The target was a bacterial protein containing a response regulatory domain.

Target sequence: MAKKIMVVDDDPDIVEYLVSIFKERGYATCSASGGEAAMEIMEREKPDLLTLDLEMPDEWGPRFYRKFSQKPEFKDLPVVVISGLAGIHLAIRKAIATVNKPFEPTQVLSIVEGAIGAP

Starting binder: SAQEEAEYKDYERVFNAHEDELVGFYEQHKAATSKGAKRRVIAAFRKRFAKEIKYPAVKQFMVRLVASN

The two are predicted to dock like this:
């Protein structure tokens, strides 16, 4: 089975762009636009990596991160944080990378390939 | 580093102890419709947590989190 990347971002243009980049490289994908939907989809799809925008419309991002990261099934899930906030590493201690907005989608792809390997 | 670990622990302690209250400040800032109202929310946050947050870097970061809307 292809490795699966979940994209969590409320901006549909970013989701479409990242999903397209990951699919073109051969990864499976799933996505969510908010924290409540993301939790349900994570439990169902069991992704191998999460790209996470902390600016979600229905839940404060740091709260969402703490909620899922404390569950045994997700405590080791690789997370790439996409954020414009200085100091974000304080909130998301175990993120494998932090990518500032605005970003180059190929930068994210390179980080993902480094973290979980080829599709 | 020892400094980064101390800052992380400061953040974690405050967040664990005050999560619902912190969410409340975030929601107030989000709901405020003018720059003045937003500034007053931040001023209230700083006053409320002046003695709760140990490190300046953590104070600055938590202000950014509250204002991230």

All structures and outcomes here were computed predictions, with no measurement behind them.

The first design made two edits to the binder, F15->L/F61->L, in helices 1 and 3. The start could not be placed reliably on the target, so neither phenylalanine had assignable contacts. The predicted effect was strongly positive, and this became the running best. L15 lay against target W60 and R66, and L61 against target G87, I88, L90 and A91. Leucine may have fitted where a rigid ring did not, though this design did not separate the two edits.

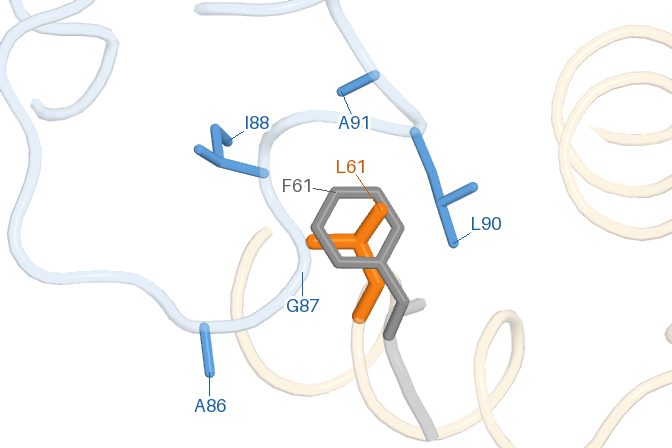
F61->L near target A86, G87, I88, L90 and A91, with the old side chain gray, the new one orange and target residues blue. Only one of the repeated predictions is pictured each time, with dashes for its possible hydrogen bonds; some don't hold up in repeat predictions, and the text doesn't count them.

Y26->W replaced a helix 1 tyrosine that touched target E59 and W60 and hydrogen-bonded to the backbone of target M56. It came out ahead in the prediction and was carried forward. W26 lacked that hydrogen bond but covered target P57 as well as E59 and W60, so the broader ring probably more than repaid the loss.

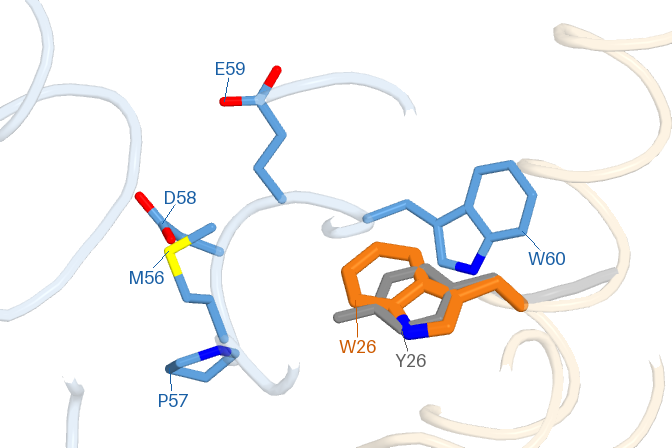
Y26->W beside target M56 through W60.

E19->R/L22->M changed two helix 1 residues. E19 had touched target R63 and formed a salt bridge with target R66, while L22 rested on target W60. The pair was predicted to be severely damaging. M22 still met W60, but R19 put a positive charge beside R66, and binder L15, M62 and R64 each lost a contact. Repulsion was a likely cause, although the methionine could have contributed.

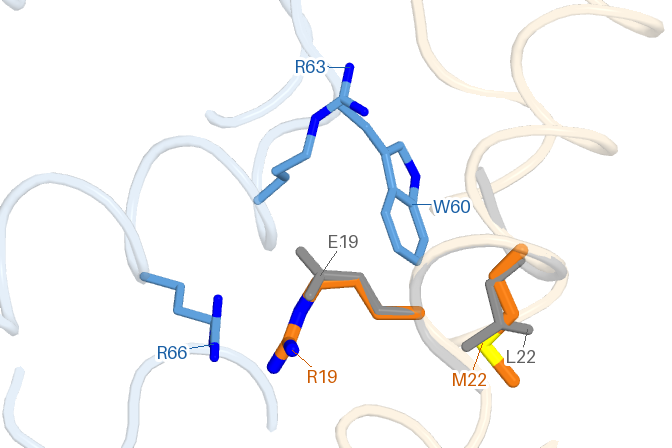
E19->R/L22->M with target W60, R63 and R66.

L15->D put an acid in place of the leucine lying against target W60 and R66. It fell far behind the running best in the prediction, and no reliable binding arrangement remained. Burying a carboxylate beside the tryptophan probably cost more than the nearby arginine could offer.

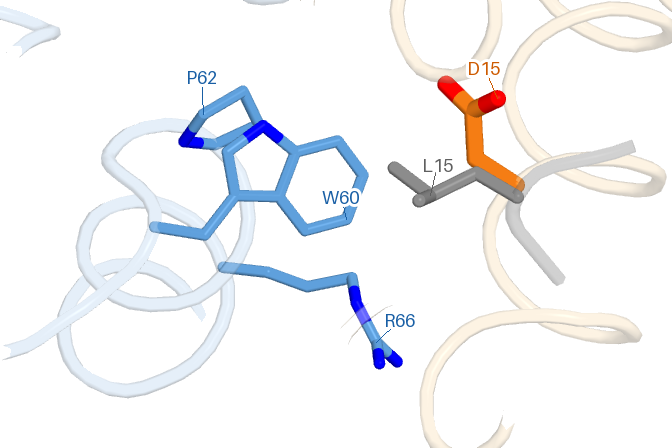
L15->D with target W60, P62 and R66.

In helix 3, L65->A shortened a residue that touched target W60 and P62 and hydrogen-bonded to W60 through its own backbone. This was predicted to destabilize the complex greatly. A65 kept both interactions with W60 but no longer reached P62, and binder L61, M62 and R64 each lost an interaction. The leucine's bulk seemed to seat this whole stretch of helix.

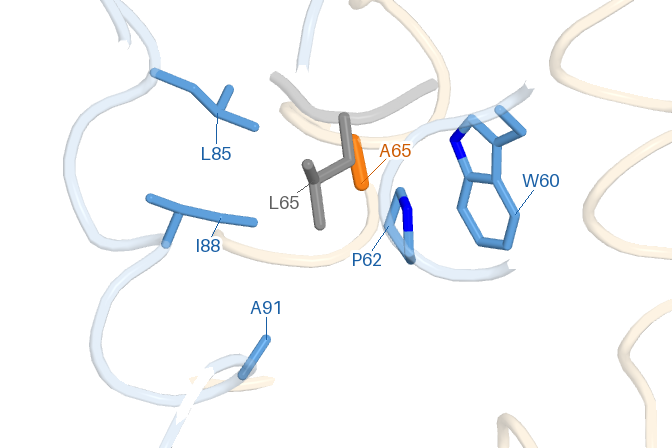
L65->A with target W60, P62, L85, I88 and A91.

R64->L removed a helix 3 arginine that leaned on target A86 and hydrogen-bonded to its backbone. The predicted effect was negative. L64 met target W60, P62 and I88, with a backbone hydrogen bond to W60, and contacts appeared elsewhere, but binder L61 left target G87, I88 and L90. The new packing apparently did not make up for displacing L61.

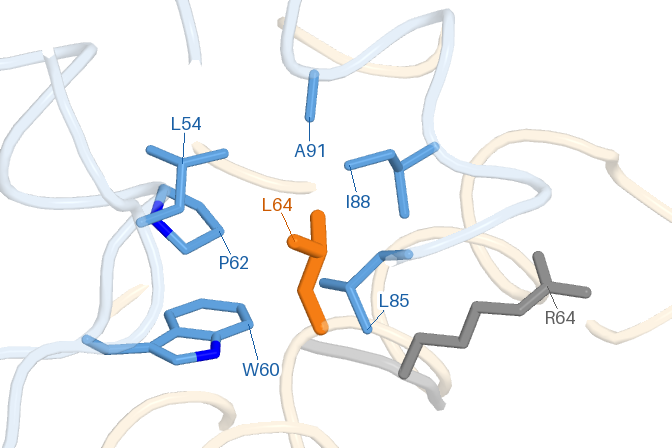
R64->L, with the old binder overlaid on the new pose, near target L54, W60, P62, L85, I88 and A91.

Y11->Q/R64->Y altered a helix 1 tyrosine that touched target A91, along with the arginine at target A86. The design was predicted to be highly damaging. The binder shifted, leaving Q11 only grazing A91 and Y64 against target E55. Binder E12 gained a salt bridge with target R66, but binder L15 and V23 came off target W60. That lost packing may have been the cost, and neither edit could be singled out.

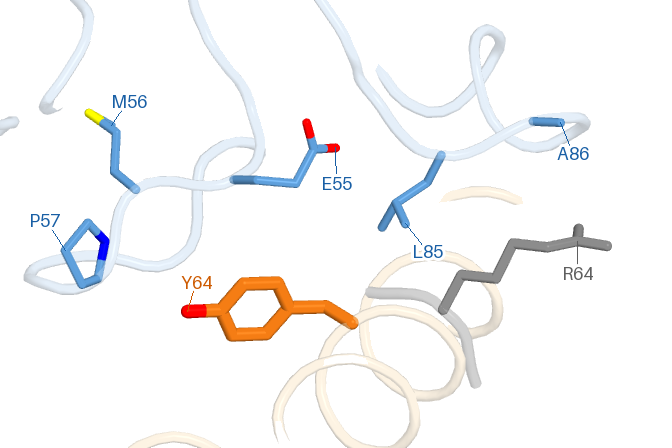
R64->Y with target E55, M56, P57, L85 and A86.

Y11->F took just the hydroxyl off the ring at target A91. It was predicted to be tolerated, with no clear gain, so the running best stood. F11 touched target L90 and A91, suggesting that the hydroxyl was dispensable.

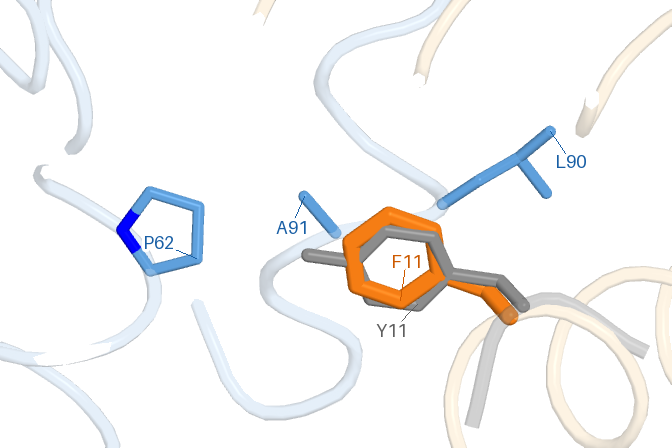
Y11->F with target P62, L90 and A91.

M62->Y/R64->Y placed two tyrosines in helix 3, where M62 had touched target W60 and R64 had bonded to target A86. The predicted effect was strongly negative. The binder had no dependable placement, so contacts could not explain the result, though crowding by the rings was one possibility.

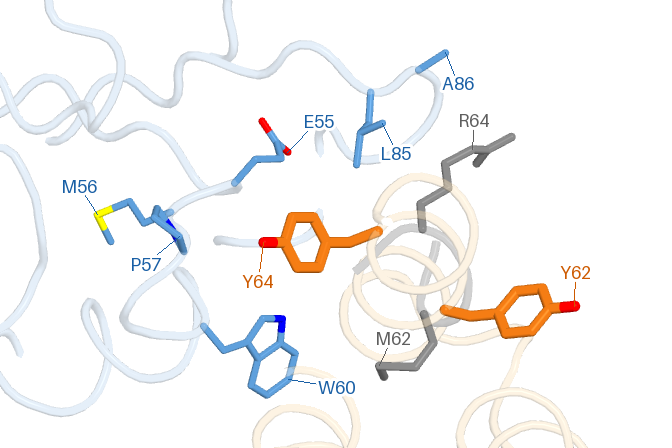
M62->Y/R64->Y with target E55, M56, P57, W60, L85 and A86.

V23->N introduced an amide at a helix 1 position touching target W60 and R63. It came out about level in the prediction and was not kept. N23 reached the same residues, and binder L15 picked up target P62. The site was perhaps exposed enough to accept a small polar group.

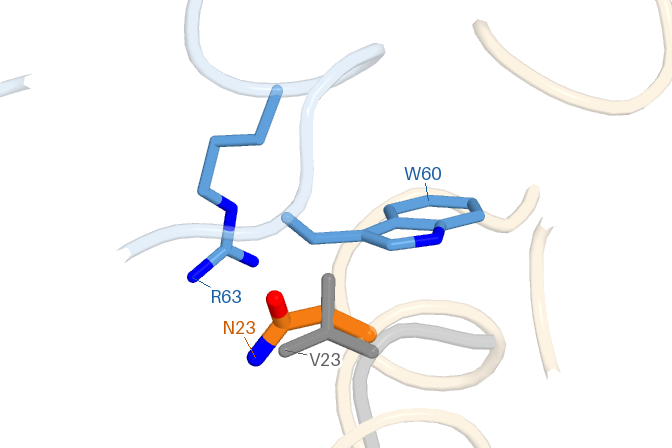
V23->N with target W60 and R63.

L15->M exchanged the leucine against target W60 and R66 for an unbranched side chain. The edit was predicted to be advantageous and joined the running best. M15 had the same partners, and binder L61 lost target A91, so the contacts did not explain the gain. Flexible methionine may simply have fitted the space more closely.

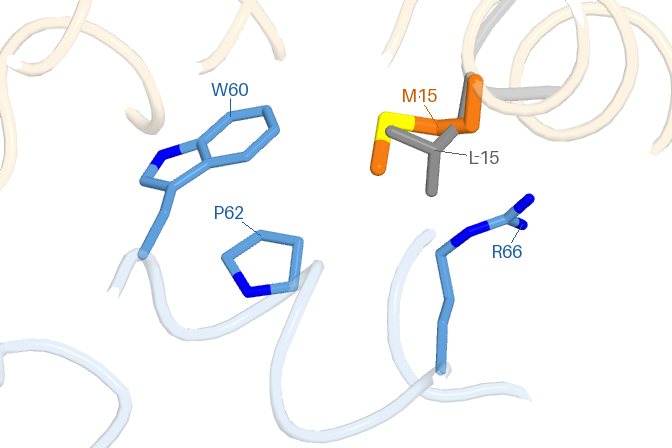
L15->M with target W60, P62 and R66.

L61->F restored the starting residue where leucine touched target G87, I88 and L90. In the prediction it came out far behind. F61 added target A86 and A91, but binder E7 and Y8 lost target L90, and binder M62 lost target W60. The ring probably propped the surfaces apart, which suggested that F61->L had contributed to the first design's gain.

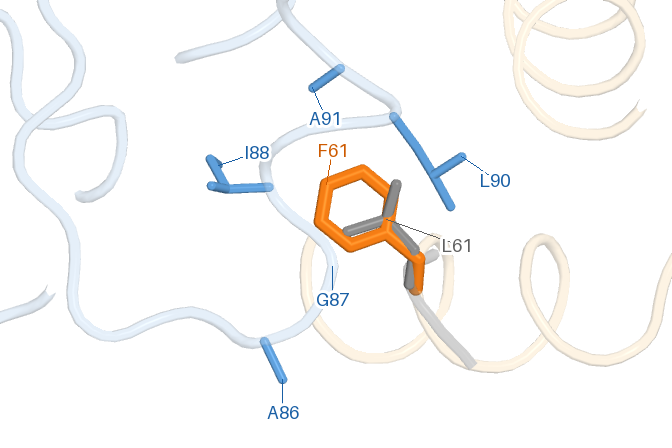
L61->F with target A86, G87, I88, L90 and A91.

M15->S shortened the side chain spanning target W60 and R66. It was predicted to destabilize the complex. S15 only brushed R66, and binder M62 lost W60, although binder Y8 and L61 gained contacts. Serine was probably too small and polar for the space that leucine and methionine had filled.

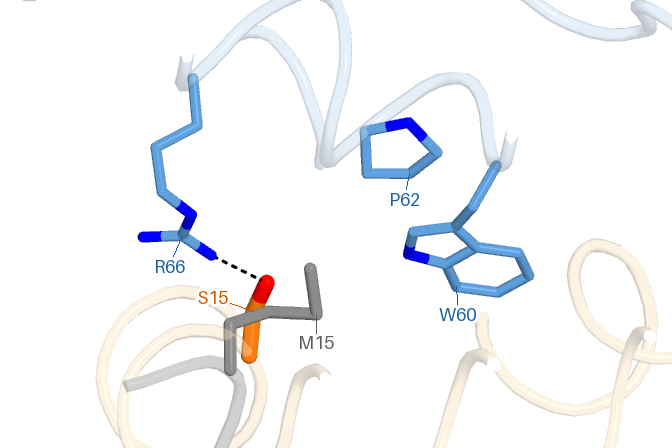
M15->S with target W60, P62 and R66.

E5->L/E19->N removed two acids from helix 1. E5 had scarcely reached target R93, whereas E19 had touched target R63 and paired with target R66. The predicted effect was large and negative. L5 stayed marginal, N19 made only glancing contacts, and binder Y8, M15 and M62 lost some packing. The missing salt bridge was the likelier cause, but E19 was not changed alone.

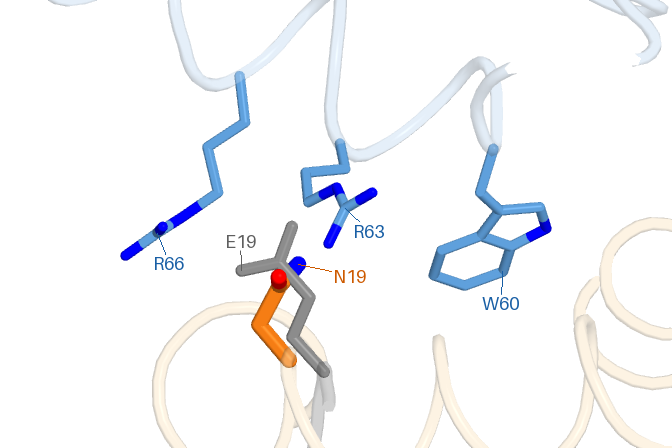
E19->N with target W60, R63 and R66.

L22->W enlarged a residue resting on target W60. This was predicted to be very damaging. W22 still touched W60, and the contacts offered no explanation. There may have been too little room for a second indole.

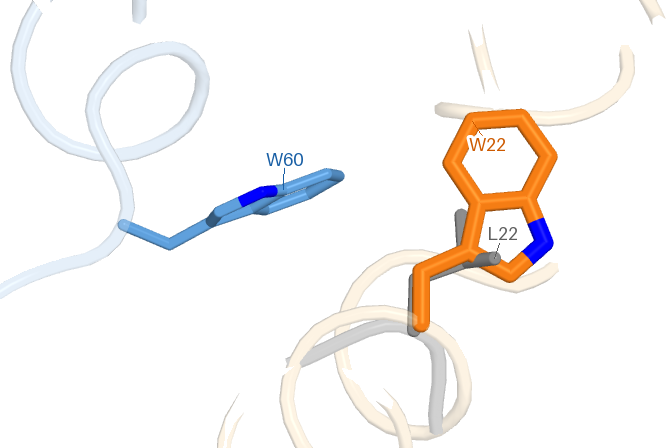
L22->W beside target W60.

S68->V changed a loop residue near the binder's C terminus that touched target E55. The predicted effect was neutral, and serine stayed. V68 also reached target L54, but extra packing at this edge seemed to matter little.

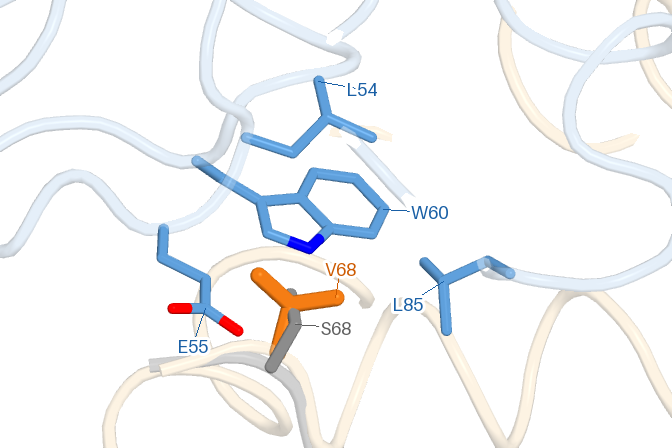
S68->V with target L54, E55, W60 and L85.

W26->M swapped the ring covering target P57, E59 and W60 for a flexible chain. It came out far behind the running best in the prediction. M26 reached only W60, which binder M62 no longer touched. Hydrophobicity alone apparently could not replace a broad, flat surface.

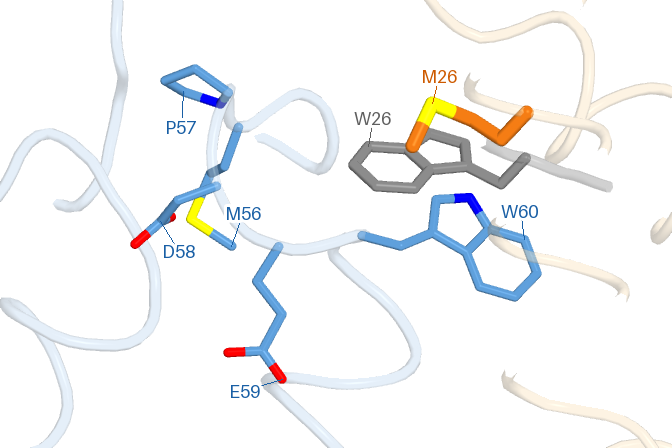
W26->M beside target M56 through W60.

Y11->F/A50->S edited the tyrosine, by then against target L90 and A91, and a helix 2 alanine with no lasting target contact. The pair was predicted to be tolerated, without benefit, and was not carried forward. F11 kept both partners and S50 stayed uninvolved. Binder Y8 lost target L90 and binder W26 lost target P57, so neither contact seemed essential on its own.

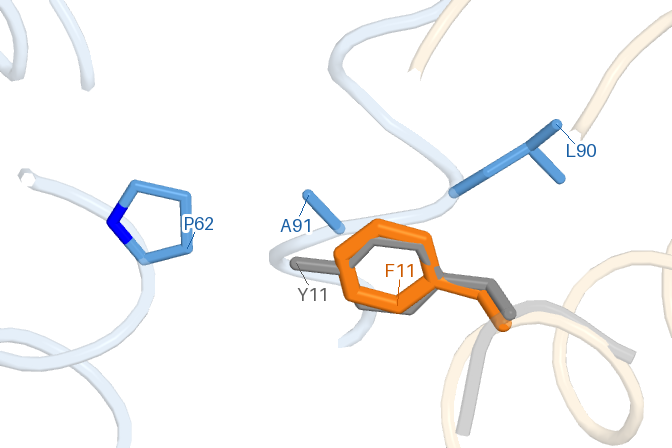
Y11->F with target P62, L90 and A91.

W26->V put a short, branched residue where the indole covered target P57, E59 and W60. It was predicted to destabilize the complex severely. V26 retained only W60, binder M62 again lost W60, and binder S68 gained target L85. As with methionine, losing the wide aromatic face was the likely cause.

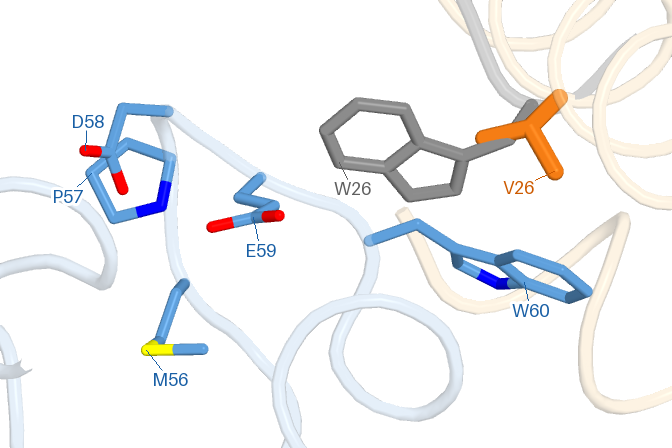
W26->V beside target M56 through W60.

The best design overall carried F15->M/Y26->W/F61->L. It came out far ahead of the start in the prediction, with a confidently modelled interface.

Final binder: SAQEEAEYKDYERVMNAHEDELVGFWEQHKAATSKGAKRRVIAAFRKRFAKEIKYPAVKQLMVRLVASN

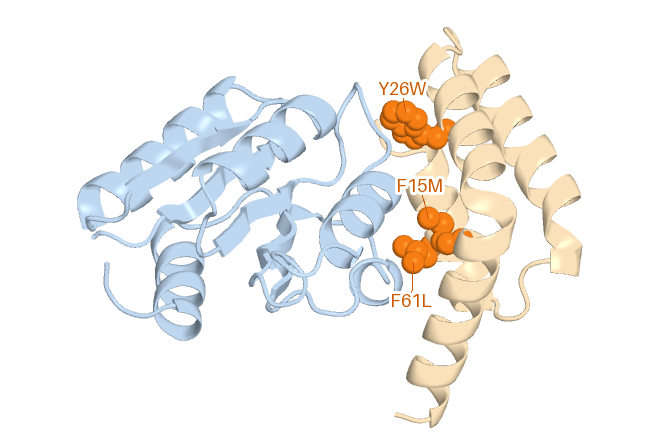
The final complex, with the target pale blue, the binder pale orange and side chains that differ from the start as orange spheres.

The predictions favored a binder that surrounded target W60 with nonpolar side chains, here M15, L22, V23, W26, M62 and L65. Binder position 26 called for a large aromatic, with tryptophan ahead of tyrosine and far ahead of methionine or valine. Position 15 suited methionine, then leucine, while 22 and 65 did best as leucine among the residues tried. At the second patch, target G87, I88, L90 and A91, the predictions favored leucine at binder 61 and accepted tyrosine or phenylalanine at 11.

Around this core, the favored design met target R66 with binder E12, N16 and E19, and target R63 with binder D20. It also kept R64, since every design replacing it fell behind. Binder positions 23 and 68 tolerated the edits tried. The things to avoid, by these predictions, were bulky rings at 22 or 61, small polar or acidic residues at 15, smaller side chains at 26 or 65 and, on the evidence of paired edits only, loss of the acid at 19.